# Varying a Nanobody Against a Thermoprotei Methyltransferase Domain

The starting design is a nanobody of 118 residues, modelled against a methyltransferase small domain-containing protein from Thermoprotei. How it sits on this target is uncertain, so its contacts cannot be assigned. All structures and binding effects here come from computation rather than measurement.

Target sequence: MNEIILSIDDLKIKFCKQVYQPSDDSYLLYDTVKQLKLKGKIAEVGSGTGLITLMLAHNNLVIASDLNIMAAKCTLENLKNNNLDDNVDVLCCDNLTPIRDGEIFDYIVFNPPYIPTKTINEEDISWSGGKEGIEVTINFLKESIKRLKQSGRIVCVLSSIMNLKALTKYIEELGYKTKILTKKNFFFETLYVVIIEKPSI

Starting nanobody: EVQLVESGGRLVRTGGSLRLSCAASGSTFRISDMGWFRQAPGKEREVVALIDFNRPLTWHADFVKGRFTISRDNAKNTVYLQMNSLKPEDTAVYYCAAEIALSDRLYWGQGTQVTVSS

Predicted starting complex, target first:
């Protein structure tokens, strides 16, 4: 079986077995995050192949995490193959749980699994979002706000197949607002890339 | 670049069954979704069924629900349309289509003729 290598911008990214292959959601997030020209200390939760992490590593200190050890290894291999591993720590963990609470990150980036399932672990964790497609994203938000600066922002993918009304209400209950950066229609869904941040004072 | 080749279209009798195949080749890792469309003489092309290339999502048009089933075999980069309980109004050229990630454009096969006789 031949290795698949994606060439995008100046990056070469190997697709790895048992790791979610970049798709519409991955590329929409990539393009949006690239245009934001983020600067600071950044975490990516659910790094997968490392597509977003590698792009961010050019100008930032990055912590990349993935619950799947094969994904964490894939991210690290891609970092090394592109000479970007000096700027990135790669963790195999649940969200950011090994990182202390506190005002640490300027940005946290996440492409959630969002397919509605009865439980998070019932099917492939790379796309299973739990109840109404939002359970994984809610768990991510809970862990992320513990480590986000007051001025910090979360950038994530949302899909029309999720219960976005419930998710948005939850985000508001946390004291944050949601702003759509990019919206694109596809066969099964509309994808959004959003910023989640505290309201201005 | 992606190339799509349909096969399996033929003449069948009302009530019969037929399976269409669509083999994808080239830069298939960029495919996000695939589907079957059909166009009867004098009518506009219409979507029949859709399948997500990476996730367990399918969709079927109401006029084929319960009769047609879309499926895929990723090892072969192939999508299938199982067509049961065929009716004369199912007579059409059936087209396979693939959506490439971040593209609003579809790649199309050349089509395969399905004819359902009385």
């Amino acid at each position: 079986m031949n290795e698949i290598i994606l060439s995008i911008d100046d990056l070469k990214i190997k697709f790895c077995k048992q790791v979610y292959q970049p798709s519409d959601d991955s590329y929409l997030l990539y393009d949006t995050v690239k245009q934001l020209k983020l600067k600071g200390k950044i975490a990516e939760v659910g790094s997968g192949t490392g597509l977003i992490t590698l792009m961010l590593a050019h100008n930032n200190l990055v912590i990349a995490s993935d619950l799947n050890i094969m994904a964490a290894k894939c991210t690290l291999e891609n970092l090394k193959n592109n000479n970007l591993d000096d700027n990135v720590d790669v963790l195999c963990c649940d969200n950011l749980t090994p990182i202390r609470d506190g005002e640490i990150f300027d940005y946290i980036v996440f492409n959630p699994p969002y397919i509605p399932t009865k439980t998070i672990n019932e099917e492939d964790i790379s796309w299973s979002g739990g109840k109404e497609g939002i359970e994984v994203t809610i768990n991510f938000l809970k862990e992320s706000i513990k480590r986000l600066k007051q001025s910090g922002r979360i950038v994530c993918v949302l899909s029309s197949i999720m219960n976005l009304k419930a998710l948005t209400k939850y985000i508001e209950e946390l004291g944050y607002k949601t702003k759509i950066l990019t919206k694109k229609n596809f066969f099964f869904e509309t994808l959004y890339v959003v910023i989640i941040e505290k309201p201005s004072i | 670049e992606v190339q799509l080749v349909e096969s399996g279209g033929r003449l069948v009798r009302t009530g019969g069954s037929l399976r269409l195949s669509c083999a994808a080749s080239g830069s298939t890792f960029r495919i996000s979704d695939m589907g079957w469309f059909r166009q009867a003489p004098g009518k506009e092309r219409e979507v029949v069924a859709l399948i997500d290339f990476n996730r367990p999502l399918t969709w079927h048009a109401d006029f084929v629900k319960g009769r047609f089933t879309i499926s895929r075999d990723n090892a072969k980069n192939t999508v299938y349309l199982q067509m049961n309980s065929l009716k004369p109004e199912d007579t059409a050229v059936y087209y396979c289509a693939a959506e490439i990630a971040l593209s609003d454009r579809l790649y199309w096969g050349q089509g395969t003729q399905v004819t359902v006789s009385s």

Residues are numbered sequentially along each chain, not by an antibody scheme. Every change is made in the binder, on the running best.

## Round 1: D104->Y

D104, in CDR3, has no known partner and becomes tyrosine. This variant should bind less tightly than the running best, the starting design. An aromatic ring replaces a negative charge, but without a reliable pose the cause is unclear.

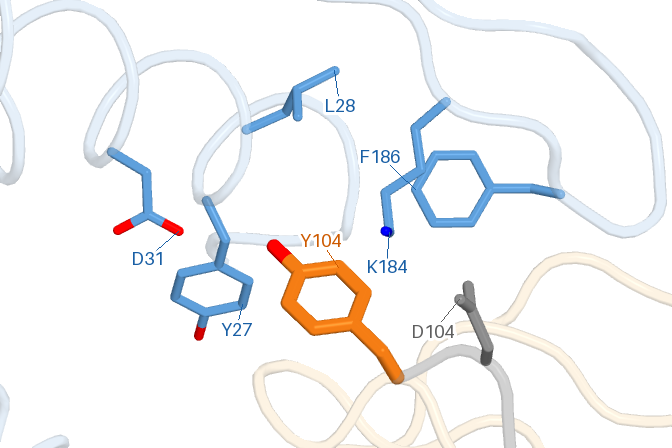
D104->Y near target Y27, K184 and F186, with the old side chain gray, the new one orange and target residues blue. Throughout, dashed lines are the polar contacts of just the one model drawn; the discussion ignores those that don't recur across predictions.

## Round 2: L102->R

Arginine replaces the hydrophobic L102 of CDR3. In the prediction, the change appears neutral, and it is not kept. The binder's placement remains uncertain.

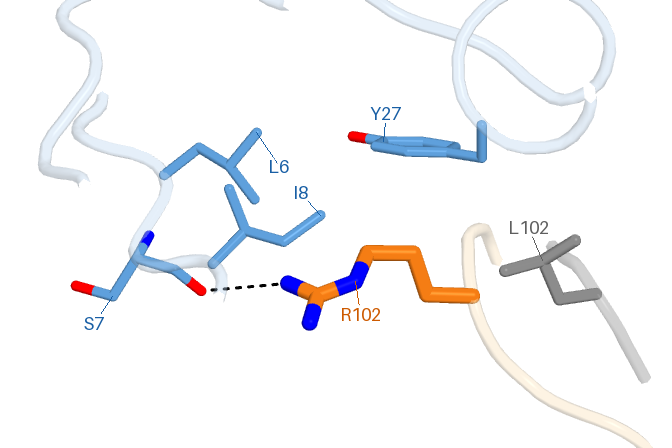
L102->R near target I8 and Y27, with the old binder laid onto the new pose.

## Round 3: L50->W and R55->S

In CDR2, L50 grows to tryptophan while R55 shrinks to serine. Predicted affinity decreases. No dependable pose emerges, and the two effects cannot be separated.

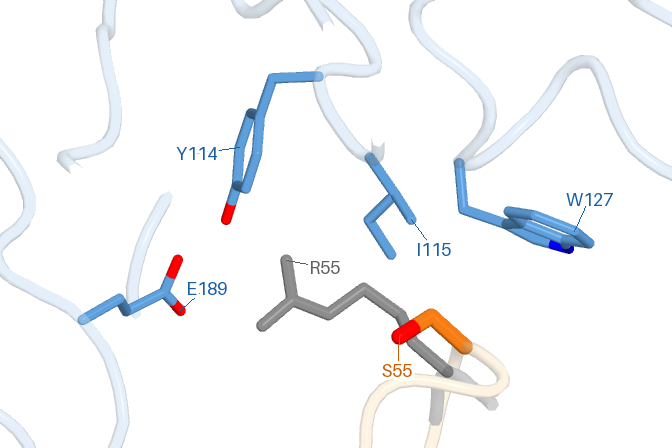
R55->S near target Y114, W127 and E189.

## Round 4: D52->Y

The acidic D52 of CDR2 becomes tyrosine. Modelled target engagement is reduced relative to the running best. There are no trustworthy contacts to explain why.

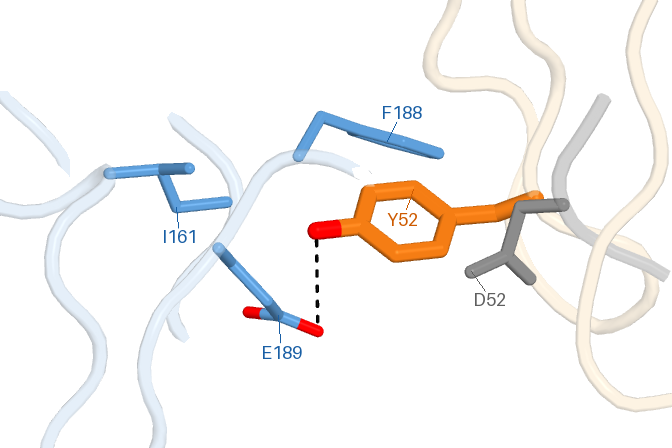
D52->Y near target I161, F188 and E189.

## Round 5: F29->Q and R55->Y

CDR1 trades F29 for a polar glutamine, and CDR2 trades R55 for tyrosine. With both installed, the nanobody is expected to be an inferior binder. Its position is unresolved, and neither change can be singled out.

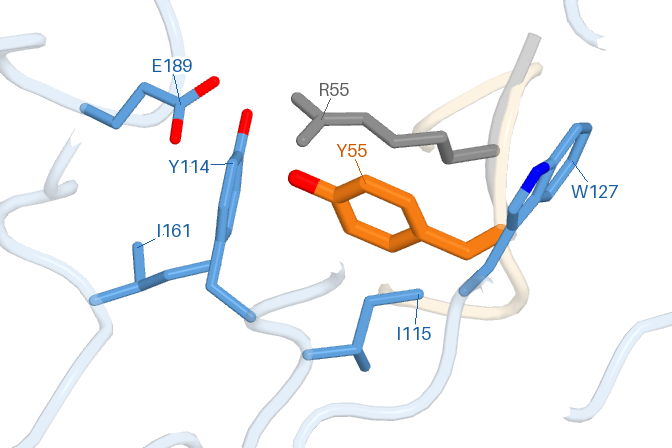
R55->Y near target Y114, I161 and E189.

## Round 6: S32->P and L102->P

Prolines replace S32 in CDR1 and L102 in CDR3. The variant is predicted to bind less tightly than the running best. Proline restricts the backbone and might distort either loop, though no settled pose supports this inference.

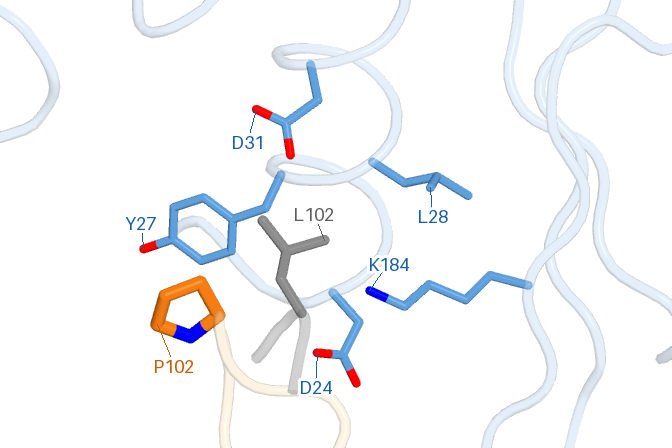
L102->P near target D24, Y27 and L28.

## Round 7: R55->Y

The CDR2 change from round 5 now comes alone. In the model it appears to compromise binding, again without a clear pose. It may therefore account for some of that earlier loss. The starting design remains the running best.

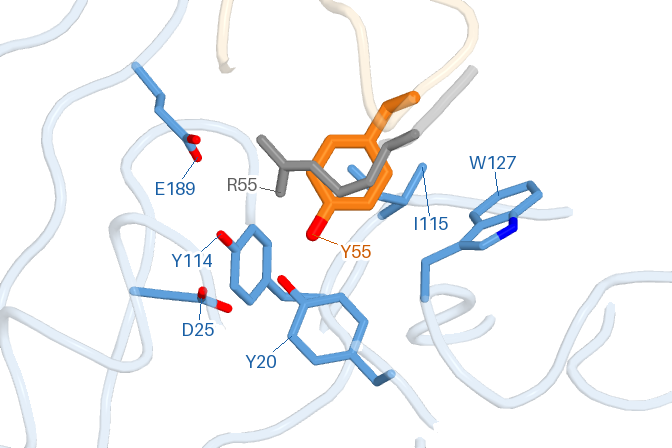
R55->Y near target Y114, W127 and E189.

## Round 8: A101->I

A101, a small CDR3 residue with no assignable contacts, becomes isoleucine. Predicted affinity increases, and this variant becomes the running best.

The binder now takes a well-defined position, with I101 against target S23 and the helix residue Y27. The larger branched side chain probably covers surface that a methyl group cannot reach, helping to anchor the loop.

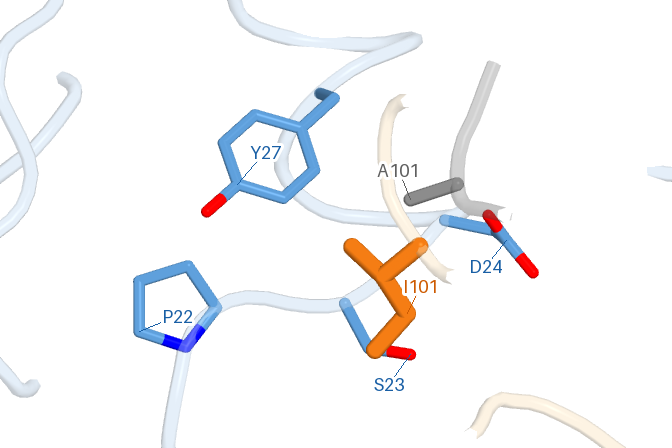
A101->I near target S23, D24 and Y27.

## Round 9: T58->L and L102->R

T58 in CDR2, which only grazes target F188, becomes leucine. L102 in CDR3, which rests on target Y27, becomes arginine. Modelled engagement improves greatly, and both changes are carried forward.

L58 still only brushes F188, while R102 lies against target I8 as well as Y27. Binder R55 stops packing against target Y114. Arginine's reach may help once I101 is present, but it was neutral in round 2 and T58->L is untested alone, so the credit stays with the pair.

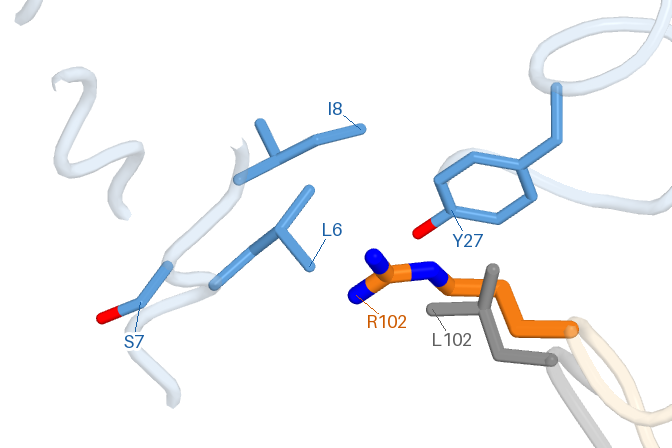
L102->R near target L6, I8 and Y27.

## Round 10: P56->I

P56 in CDR2 sits against target W127. With isoleucine installed, the nanobody is expected to be a poorer binder.

I56 finds no lasting partner. Binder R30 gains contact with target F15, but binder S32 loses its hydrogen bond to target D24, and binder R55 its salt bridge to target E189. Proline probably both fits the tryptophan ring and holds the loop in shape.

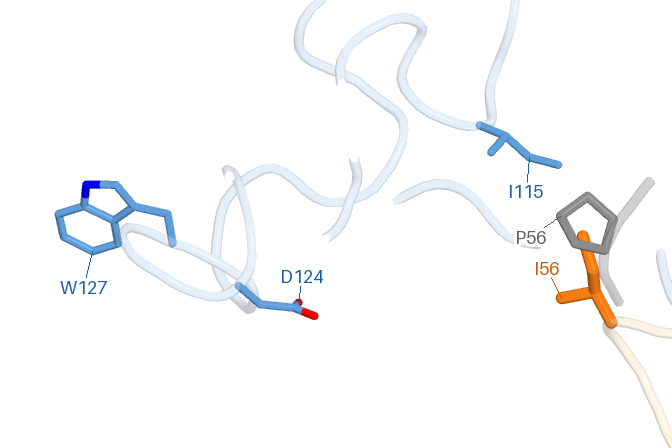
P56->I near target I115, D124 and W127.

## Round 11: D33->S

D33 in CDR1 lies against target F187 and F188. The serine variant is predicted to bind more tightly, and it becomes the running best.

S33 touches the same rings, so the contacts alone do not explain the gain. A likely reason is that a small neutral group costs less to bury beside phenylalanines than a carboxylate does.

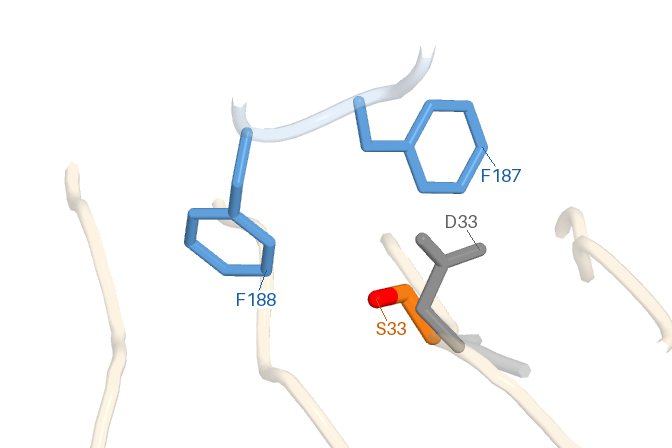
D33->S near target F187 and F188.

## Round 12: E99->M

E99 in CDR3 packs against target F186 and F187 and hydrogen-bonds to the F187 backbone. Methionine appears neutral in the prediction and is not adopted.

M99 keeps the packing without the hydrogen bond. Its greater hydrophobicity may offset that loss.

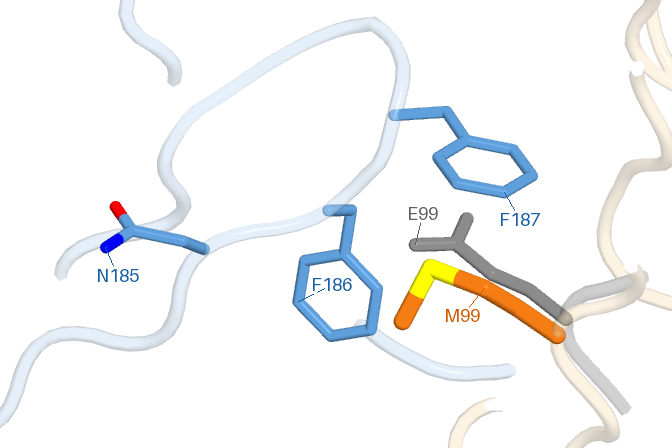
E99->M near target N185, F186 and F187.

## Round 13: R55->W

R55 in CDR2 now hydrogen-bonds to target Y114, leans on I115 and forms a salt bridge with E189. With tryptophan in its place, predicted affinity holds, and the running best stands.

W55 makes no persistent contact, but binder S103 gains a backbone hydrogen bond to target K184. That bond may compensate, or the arginine's contacts may be worth less than they look.

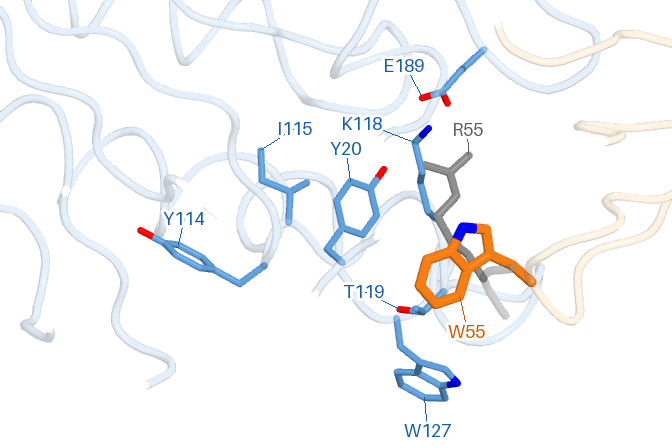
R55->W near target Y114, I115 and E189.

## Round 14: D104->I

D104 in CDR3 forms a salt bridge with K184 on a target strand. Changing it to isoleucine reduces modelled engagement.

I104 scarcely reaches the lysine. Loss of the charge pair is the likely cause, consistent with the result for tyrosine in round 1.

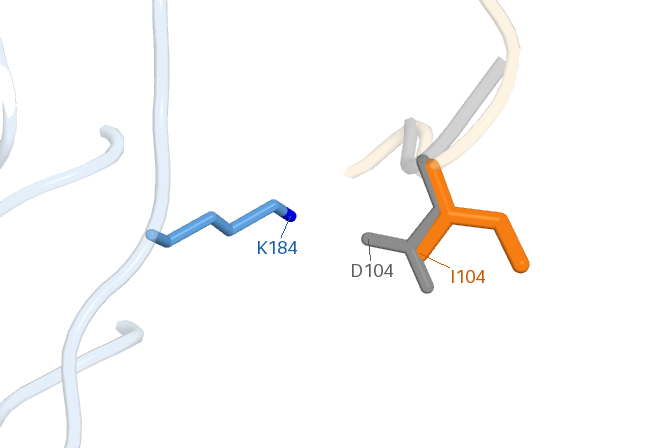
D104->I near target K184.

## Round 15: E99->W

Binder E99, lying against target F186 and F187, now becomes tryptophan. The nanobody is expected to be an equivalent binder, so glutamate stays.

W99 meets both rings but lacks the bond to the F187 backbone. Binder S103 gains a backbone hydrogen bond to target K184, while binder S33 loses touch with F187. These gains and losses may roughly cancel.

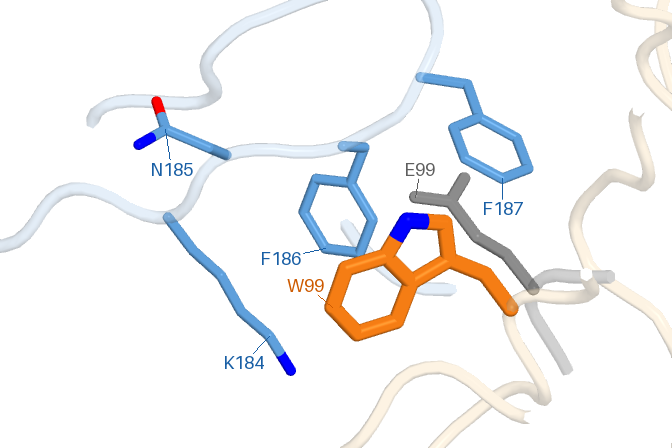
E99->W near target K184, F186 and F187.

## Round 16: S33->L

S33 in CDR1 contacts target F187 and F188. The leucine variant is predicted to bind far less tightly than the running best.

L33 still touches both rings, and binder W59 gains contact with F187. However, binder F37, L50 and E99 lose their packing on target F187, F188 and F186, respectively. Leucine's bulk probably wedges the rings away from their other partners.

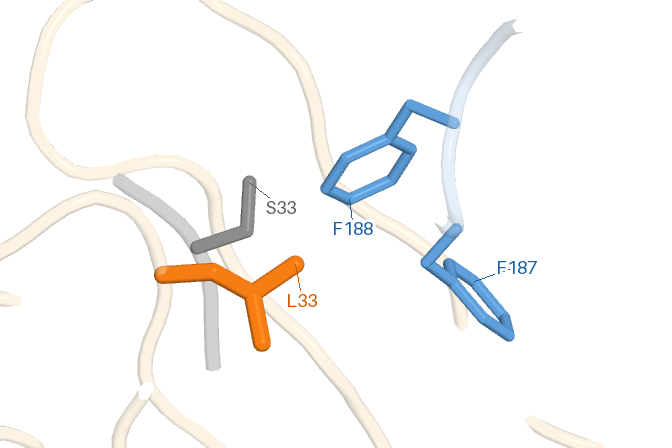
S33->L near target F187 and F188.

## The final design and what the target wants

The best design overall comes from round 11 and carries D33->S, T58->L, A101->I and L102->R. It has a confidently modelled interface and is predicted to bind far better than the start.

Final sequence: EVQLVESGGRLVRTGGSLRLSCAASGSTFRISSMGWFRQAPGKEREVVALIDFNRPLLWHADFVKGRFTISRDNAKNTVYLQMNSLKPEDTAVYYCAAEIIRSDRLYWGQGTQVTVSS

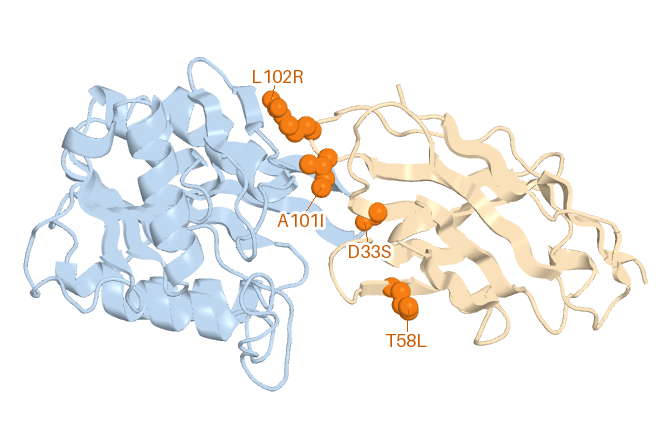
The whole final complex, with the target pale blue, the binder pale orange and side chains that differ from the start as orange spheres.

The predictions favor a binder that wraps the target's aromatic stretch of F186, F187 and F188, here using S33, framework F37, L50, D52, L57, E99 and L106. Position 33 does best small and uncharged, whereas position 99 accepts glutamate, methionine or tryptophan.

At target S23 and Y27, they favor a branched hydrophobic residue at binder position 101. Arginine at 102 also lies on Y27 and is favored together with leucine at 58. Nearby, binder R30 hydrogen-bonds to the backbone of target P22, and binder S32 to target D24.

Elsewhere, they favor aspartate at 104 opposite target K184 and proline at 56 against target W127. Position 55 is less clear, tolerating tryptophan in the improved design but not tyrosine in the start. The changes to avoid are removing the charge at 104, replacing the proline at 56 and, above all, adding bulk at 33, where even a hydrophobic side chain facing a hydrophobic surface appears not to fit.